Scientist: The target is the phenylacetic acid degradation protein PaaD from the TACK group: MSGDGELKRLFDKFSQDPYCRLLGIRLLELKRGYSKVALRVTEDMLNFHGVAHGGLILSVADAAFAAASNSHNRVAIALNININYRRPVRAGEELVAEAFEESLGRTTALYRVVVRDSAGNVVAICEGLAYRRDEPVVS
The starting antibody Fv, numbered sequentially along each chain, is: VH: QVQLQQSDAELVKPGASVKISCKASGYTFIDDSMHWAKQKPEQGLEWIGYITAFNLDAKYNEKFKGKATLTADKSSSTAYMQLNSLTSEDSAVYFCKRLSLQHWGQGTTLTVSS VL: DIQMTQSPASLSVSVGETVTITCRASENVGILVAWYQQKQGKSPQLLVYAISRLADGVPSRFSGSGSGTQYSLKINSLQSEDFGSYYCQHHDYSDETFGGGTRLEIK

Here is the predicted structure of the unmutated complex.
């Protein structure tokens, strides 16, 4: 299979992720070791302070991490994700997360994720550690 | 206090090449992409492309493939755009900008004159 | 590729008037639409993002609206500092497309 065809099938599979569909998280771009996702923040996603829930922001970051870590067509499972919140986000804004591969080992891989608001300001920074299996994500 | 400082105006002859710089400060350079845009006098803005500082991967507007080459130096937090085979149609102000919508460089005026 | 068709190309108006500038996308572009003001010799300045959200420090006389393929910037009760050029932009954090611009001049 060509690399372009494989990435397209991976893109299509990640776009069907049930949790991402539940929240409205959309995959915008996928490359080997890189992903970009977006989500529109709704009123239902706010905490009691009236800003986007920290769990929602983490969910957007996790989606980017999952797509990037699985982009080599080896099943990758999250072992750890940590998040540092930098800026609040209001309803109606678009969150965009980008995952960048920091290191790729045989059994583990490390990713940095940057989450931004609709104006491109940094909302959160994450590190994610993935465990890599030998089985493919797509045939 | 994000700053994008572009190199000085250039006056060059047709057929030459030029390299415009954009030095970034006030944010983590490798976490972002640097975009470039062209503006001819009395005309609108055209997007040229971007470079992702983390992995140095570049993407181009099809119109500018072969004309522009985007690079970056992580250690100096500087992005570069090289323009080749210059003609009078390349005379314009060129801006760098962050992925963040509010941060633009001051612009670099390129004049291609015989 | 997405095209952003902006109109009018220029407009001559008086202080205190209300102005609407429009931008039509070649297809549905979602909410990642922004508007910029550019003074002569300066860089563009962000006014509106996500269709209708004002950037920090932008006066409330500016407002954005739109959906689907049609987007507008409205300036109520124009002030003398509002004259200059205005651009719409579609931005998906990757590809960017700018409208052709609108020059707003004092009548």
């Amino acid at each position: 299979m060509s690399g372009d065809g494989e990435l397209k099938r991976l893109f299509d599979k990640f776009s069907q992720d049930p949790y991402c569909r539940l929240l409205g998280i959309r995959l915008l771009e996928l490359k080997r070791g890189y992903s970009k996702v977006a989500l529109r923040v709704t009123e239902d996603m706010l905490n009691f302070h009236g800003v986007a829930h920290g769990g929602l922001i983490l969910s957007v970051a996790d989606a980017a991490f999952a797509a990037a870590s699985n982009s080599h067509n080896r099943v990758a499972i999250a072992l750890n994700i940590n998040i540092n919140y930098r800026r609040p986000v209001r309803a109606g804004e678009e969150l965009v997360a980008e995952a960048f591969e920091e290191s790729l080992g045989r059994t583990t891989a490390l990713y940095r994720v940057v989450v931004r608001d609709s104006a491109g300001n940094v909302v959160a920074i994450c590190e994610g550690l993935a465990y890599r299996r030998d089985e493919p994500v797509v045939s | 206090q994000v700053q994008l400082q572009q190199s000085d105006a250039e006056l060059v002859k047709p057929g030459a090449s030029v390299k415009i710089s954009c030095k970034a400060s006030g944010y983590t350079f490798i976490d972002d992409s640097m975009h470039w845009a062209k503006q001819k006098p009395e005309q609108g803005l055209e997007w040229i492309g971007y470079i992702t500082a983390f992995n140095l991967d570049a993407k181009y507007n099809e119109k500018f493939k072969g004309k522009a080459t985007l690079t970056a130096d992580k250690s100096s937090s500087t992005a570069y755009m090289q323009l080749n085979s210059l003609t009078s149609e390349d005379s314009a102000v060129y801006f760098c900008k962050r992925l963040s919508l509010q941060h633009w460089g001051q612009g670099t005026t390129l004049t291609v004159s015989s | 590729d997405i095209q952003m068709t902006q109109s009018p190309a220029s407009l001559s108006v008086s202080v205190g008037e209300t102005v609407t500038i429009t931008c039509r996308a070649s297809e549905n572009v979602g909410i990642l639409v922004a508007w910029y003001q550019q003074k002569q010799g300066k860089s563009p300045q962000l006014l509106v993002y996500a269709i209708s959200r004002l950037a920090d420090g932008v006066p409330s006389r500016f407002s954005g609206s739109g959906s689907g393929t049609q987007y507008s910037l409205k300036i109520n009760s124009l002030q003398s500092e509002d004259f200059g050029s205005y651009y719409c932009q579609h931005h998906d954090y990757s590809d960017e497309t700018f409208g052709g611009g609108t020059r707003l001049e004092i009548k």
All structures and effects discussed here are computed predictions, not measurements.

Suppose someone swaps in heavy-chain F54->L with light-chain L32->R and S94->N. Is that an upgrade for binding?

Colleague: No, a predicted downgrade, so the starting design remains the reference. There, heavy-chain F54 in CDR-H2 rests against target F100, E101 and E102, light-chain L32 meets target E94, and light-chain S94 hardly reaches the target. The variant has no reliable placement. Losing the aromatic ring may matter, but the replacements can't be separated.

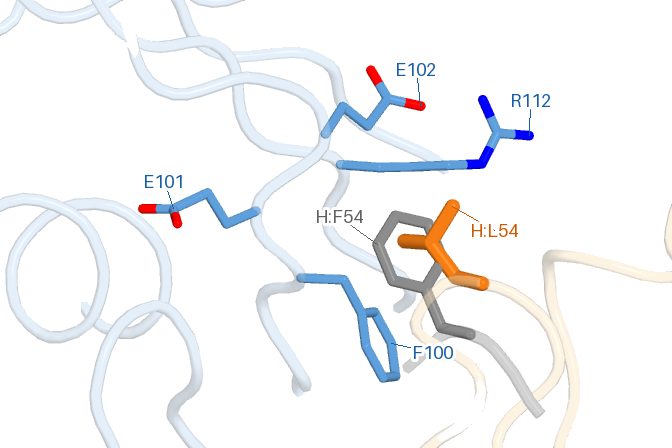
Heavy-chain F54->L near target F100, E101, E102 and R112, with the old side chain gray, the new one orange and target residues blue. Only one of the repeated predictions is pictured each time, with dashes for its possible hydrogen bonds; the text goes by what most predictions agree on, which may be fewer bonds.

Scientist: Is the light-chain V29->I variant worth pursuing for binding?

Colleague: Yes, it is predicted to bind better and becomes the reference. Neither residue at this CDR-L1 position makes steady target contact, so the extra bulk may act indirectly. Heavy-chain L99 now meets target R116, and S100 hydrogen bonds to target N121, while some other packing is lost.

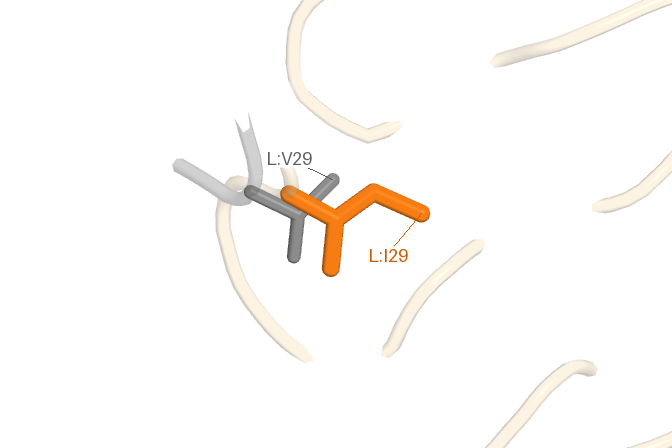
Light-chain V29->I, with no target residue close enough to draw.

Scientist: For heavy-chain L99->N with L101->A, which way does binding move?

Colleague: Sharply downward in the prediction, with no dependable pose. In the reference's CDR-H3, L99 lies against target R116, while L101 packs against target A119 and shares a backbone hydrogen bond with it. Alanine could keep that bond but offers less nonpolar surface, which may contribute.

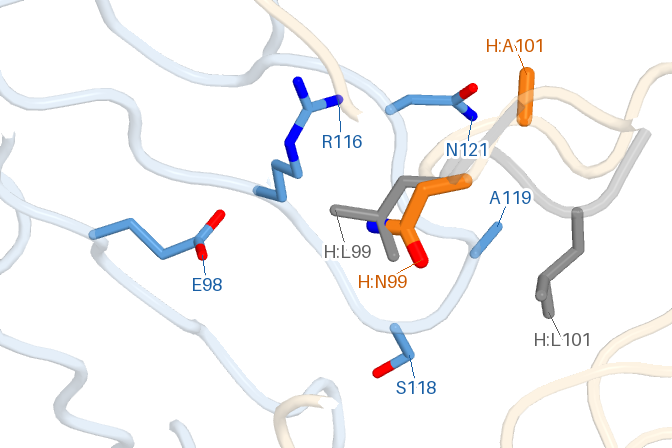
Heavy-chain L99->N and L101->A, overlaid on the earlier pose, near target R116, S118, A119 and N121.

Scientist: Does light-chain Y49->V with A50->F compromise binding relative to the reference?

Colleague: Yes, severely, and the prediction settles on no clear pose. Framework Y49 hydrogen bonds to target R90 and covers target S118 and A119, while A50 just grazes S118. Valine lacks tyrosine's reach and hydroxyl, and phenylalanine may crowd that target loop.

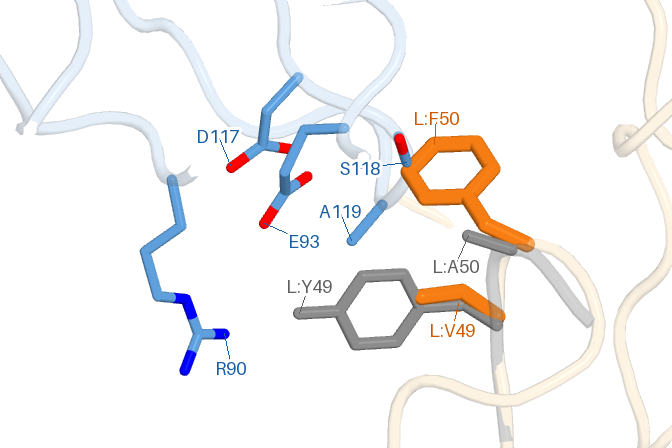
Light-chain Y49->V and A50->F, overlaid on the earlier pose, near target R90, S118 and A119.

Scientist: Would heavy-chain F54->Q and S100->D with light-chain S94->T be an upgrade?

Colleague: No, a large predicted downgrade, leaving the pose uncertain. In the reference, heavy-chain F54 packs against target F100, E102 and R112, and heavy-chain S100 hydrogen bonds to target N121. Trading a ring for an amide, or a hydroxyl for a charge, could disturb either site. Light-chain S94 has little contact to lose.

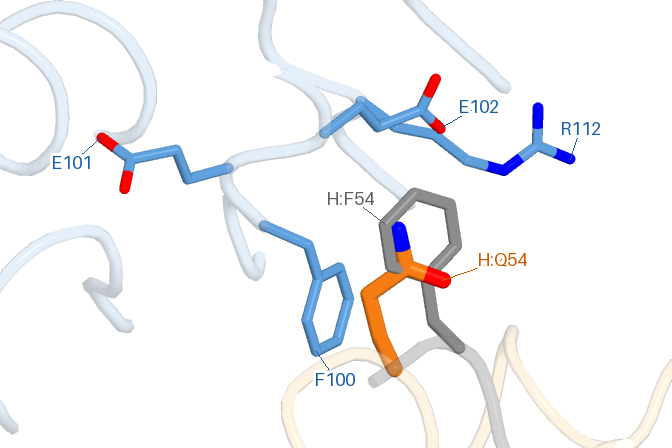
Heavy-chain F54->Q near target F100, E101, E102 and R112.

Scientist: Is heavy-chain D32->K with L99->I worth pursuing?

Colleague: No, it is expected to bind far worse, and no convincing complex emerges. Both original residues engage target R116, D32 through a salt bridge from CDR-H1 and L99 through packing. Lysine would put a positive charge beside that arginine, a plausible cause, though isoleucine's different branching may contribute.

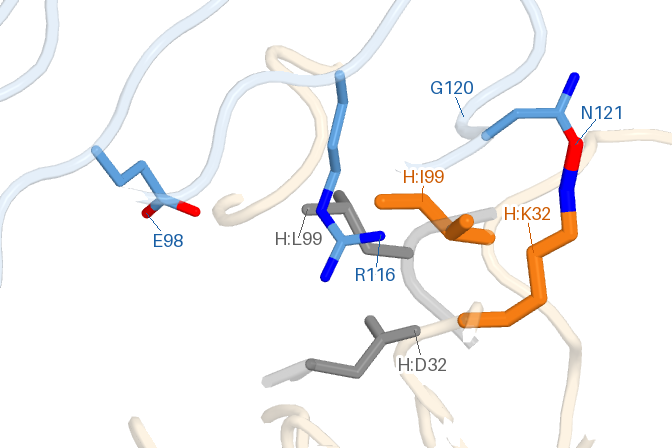
Heavy-chain D32->K and L99->I near target E98, R116, G120 and N121.

Scientist: What direction does binding take with heavy-chain F54->N and N55->Y plus light-chain I31->M?

Colleague: Steeply downward, as modelled, without a trustworthy pose. The ring against target F100 is removed, and a tyrosine next door, where N55 only brushes F100, apparently doesn't rescue the design. Light-chain I31 normally packs against target R40, E93 and E94, so flexible methionine could also be responsible.

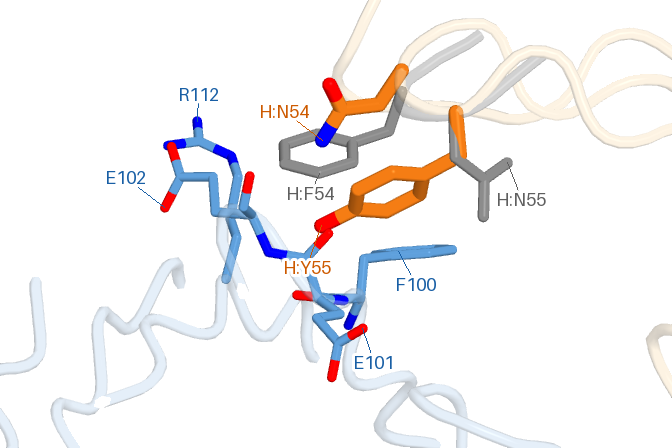
Heavy-chain F54->N and N55->Y, overlaid on the earlier pose, near target F100, E101, E102 and R112.

Scientist: Does light-chain L32->R alone compromise binding?

Colleague: Yes, predicted binding falls a long way. This CDR-L1 leucine sits against target E94 and S118, and with arginine the antibody has no secure placement. A positive charge near a glutamate looks complementary, so the contacts don't explain the loss.

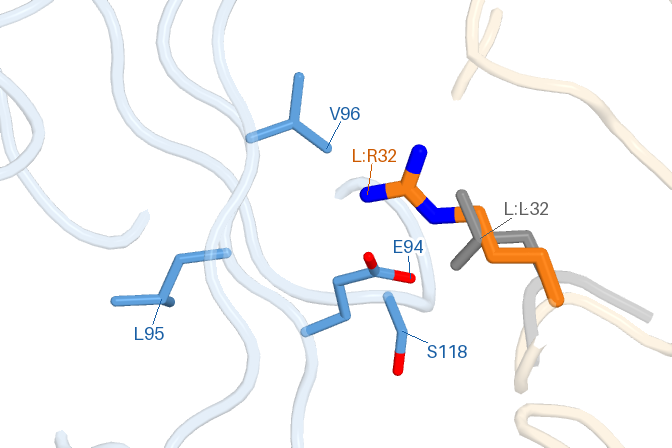
Light-chain L32->R near target E94, L95, V96 and S118.

Scientist: Suppose we take heavy-chain F54->E with light-chain R53->I. Is that an upgrade?

Colleague: No, a major predicted downgrade, with the pose unresolved. Glutamate replaces the ring beside target E102, where it may be repelled. Light-chain R53, in CDR-L2, hydrogen bonds to the backbone of target A91 and packs against target E93. Isoleucine would relieve its like-charge encounter with target R90, but its side chain can't donate a hydrogen bond.

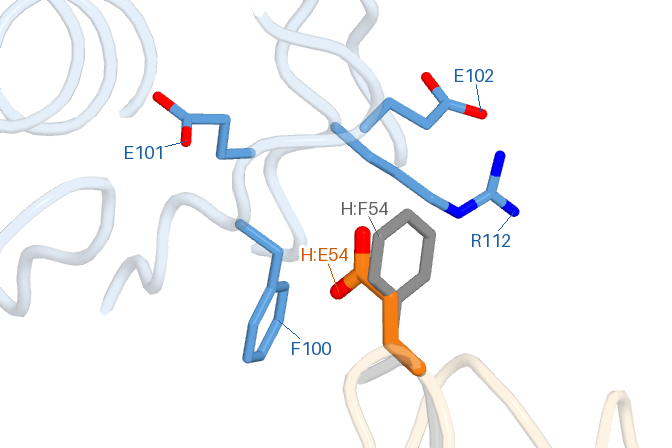
Heavy-chain F54->E, overlaid on the earlier pose, near target F100, E101, E102 and R112.

Scientist: Is heavy-chain D31->L and S100->R with light-chain Y49->L worth pursuing?

Colleague: No, it is predicted to bind much worse and finds no definite pose. The replacements remove heavy-chain D31's salt bridge to target R112, put a long cation where serine bonds to target N121, and take the light-chain ring off target S118 and A119. Which matters most is unclear.

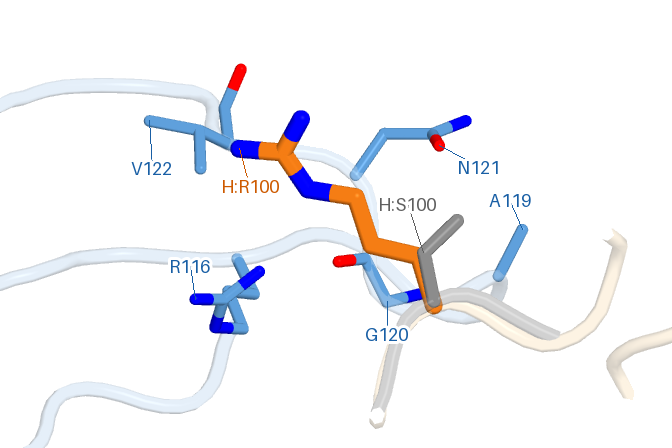
Heavy-chain S100->R, overlaid on the earlier pose, near target R116, A119, G120 and N121.

Scientist: For heavy-chain D31->L with light-chain L32->R and S94->N, what is the direction of any change?

Colleague: Upward: predicted binding improves, and this becomes the reference. Heavy-chain L31 gives up the salt bridge but packs against target R112 and V114, keeping its backbone hydrogen bond to target R116. Leucine plausibly suits valine and arginine's nonpolar stem. Light-chain R32 forms a salt bridge with target E94, N94 only skims target K36, and light-chain Y93 gains packing against target L28 and A38.

Each replacement has appeared in a losing design, light-chain L32->R even alone, so the credit belongs to the combination.

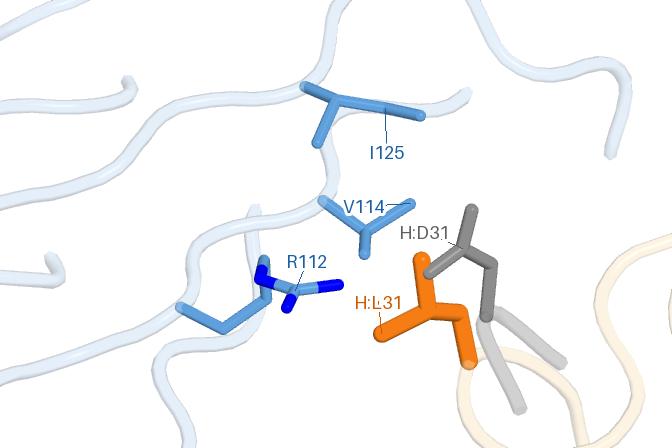
Heavy-chain D31->L near target R112, V114 and I125.

Scientist: Does heavy-chain Y50->V with A53->V compromise binding?

Colleague: No, it's a large predicted improvement and the new reference. Y50 has only a glancing contact with target K36, and neither valine touches the target steadily. Nearby, heavy-chain T52 and F54 now pack against target Y34, and heavy-chain K59 forms a salt bridge with target E29. The pair may reshape or reseat CDR-H2.

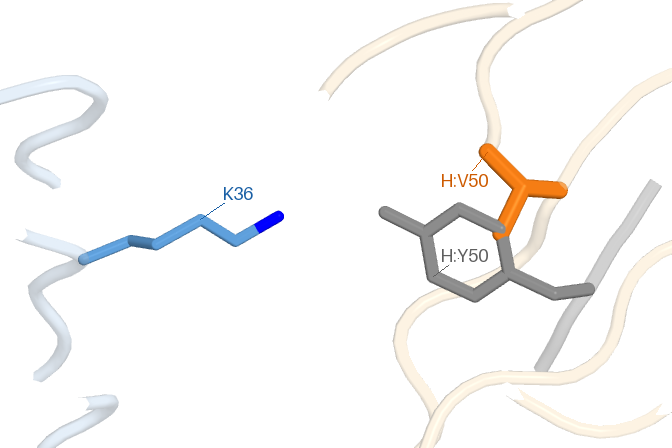
Heavy-chain Y50->V near target K36.

Scientist: Would swapping in light-chain E96->Q be an upgrade?

Colleague: No, more of a wash in the prediction, so the reference stays. Neither residue at this CDR-L3 position holds a target contact, which may be why the charge matters little.

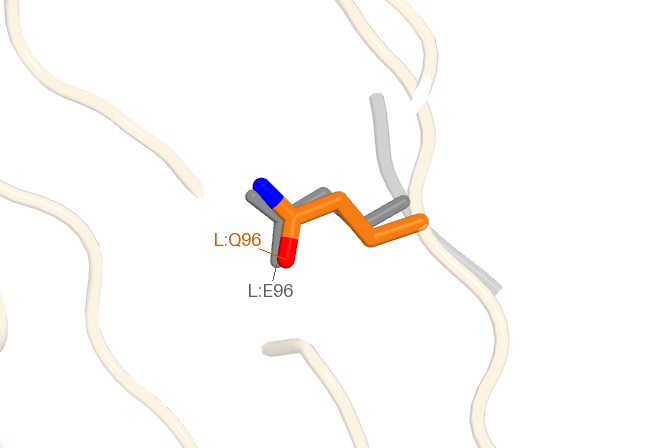
Light-chain E96->Q, with no target residue near enough to show.

Scientist: Is heavy-chain D32->Q with light-chain Y49->R and Y93->M worth pursuing?

Colleague: No, modelled binding is far worse, with no credible pose. Light-chain Y93 in CDR-L3 spreads over target L28, A38, E94 and V96 and hydrogen bonds to target R26 and E94. Methionine has neither the ring nor the hydroxyl for that role. Heavy-chain D32's salt bridge to target R116 and light-chain Y49's ring against target A119 also go, so blame may be shared.

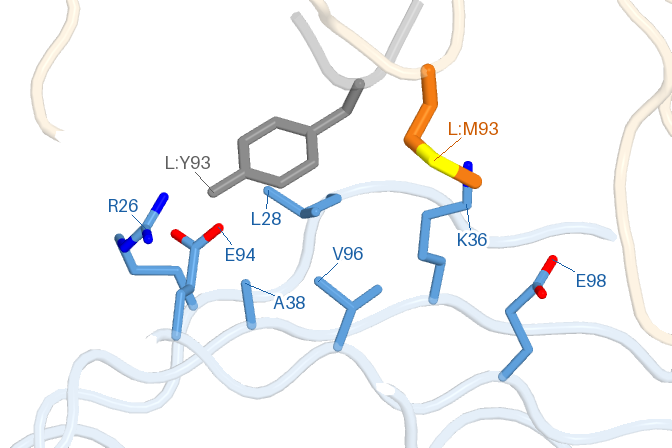
Light-chain Y93->M, overlaid on the earlier pose, near target R26, L28, A38, E94 and V96.

Scientist: Which way does binding go with heavy-chain L101->G and light-chain R53->Y?

Colleague: Far downward, by prediction. Glycine scarcely reaches target A119, losing leucine's packing and backbone hydrogen bond, and heavy-chain L99 comes off target R116. Tyrosine keeps the bond to target A91 and packs against target R90 and E93, but forfeits arginine's salt bridge to E93. A looser CDR-H3 or that missing charge could explain the drop.

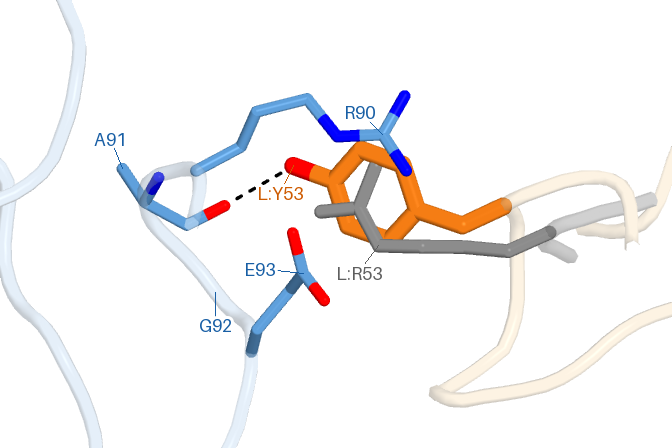
Light-chain R53->Y near target R90, A91, G92 and E93.

Scientist: Does heavy-chain F54->Q with light-chain R32->K and R53->N compromise binding?

Colleague: Yes, heavily, and the predicted pose becomes unreliable. Heavy-chain F54's ring no longer lies against target Y34 and F100. On the light chain, lysine keeps the charge that pairs with target E94 but changes its geometry, while asparagine cannot form a salt bridge with target E93. Any of these could contribute.

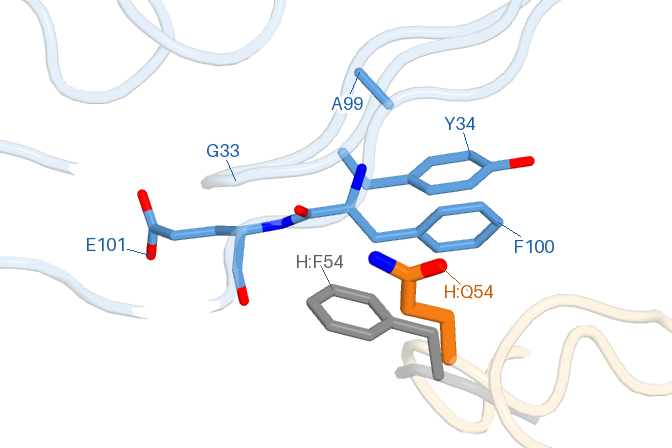
Heavy-chain F54->Q, overlaid on the earlier pose, near target Y34, F100 and E101.

Scientist: Suppose we swap in heavy-chain L31->M and L99->Q. Is that an upgrade?

Colleague: No, predicted binding is about level, and the reference stands. Methionine preserves leucine's packing against target F100, R112 and V114 and its backbone bond to target R116. Glutamine leaves R116, and heavy-chain D32 loses its salt bridge there and sits near the like-charged target E98. Heavy-chain S100 gains hydrogen bonds to R116 and the backbone of target G120, perhaps compensating.

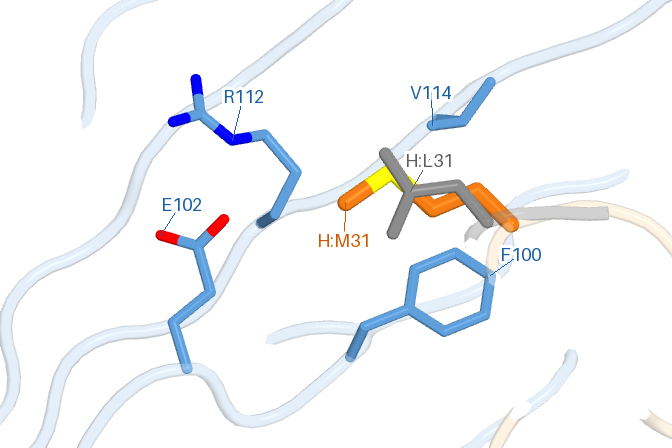
Heavy-chain L31->M near target F100, E102, R112 and V114.

Scientist: Which design is best overall, and what does this target want?

Colleague: The best carries heavy-chain D31->L, Y50->V and A53->V with light-chain V29->I, L32->R and S94->N. It is predicted to bind far better than the start, with a confidently modelled interface: VH: QVQLQQSDAELVKPGASVKISCKASGYTFILDSMHWAKQKPEQGLEWIGVITVFNLDAKYNEKFKGKATLTADKSSSTAYMQLNSLTSEDSAVYFCKRLSLQHWGQGTTLTVSS VL: DIQMTQSPASLSVSVGETVTITCRASENIGIRVAWYQQKQGKSPQLLVYAISRLADGVPSRFSGSGSGTQYSLKINSLQSEDFGSYYCQHHDYNDETFGGGTRLEIK

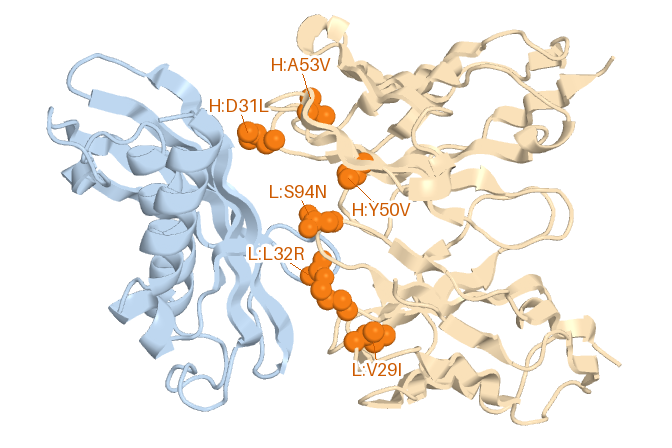
The final complex, with the target pale blue, the binder pale orange and side chains that differ from the start as orange spheres.

On the target's strands, the predictions favor leucine or methionine at heavy-chain 31 against target F100, R112 and V114, phenylalanine at heavy-chain 54 against target Y34 and F100, and tyrosine at light-chain 93 across target L28, A38 and V96. At the target's A119 loop, they favor keeping heavy-chain L101 and light-chain Y49.

The favored charges are light-chain R53 and R32 facing target E93 and E94, though R32 succeeds only in combination, and heavy-chain K59 facing target E29. Heavy-chain D32 suits target R116, but that salt bridge appears replaceable. Away from direct contact, the predictions favor light-chain I29 and the valine pair at heavy-chain 50 and 53.

They argue against removing the contacting aromatic rings, shrinking heavy-chain L101, replacing light-chain R53 or adding positive charge near target R116. Those warnings all come from combined replacements, so each individual cause remains an inference.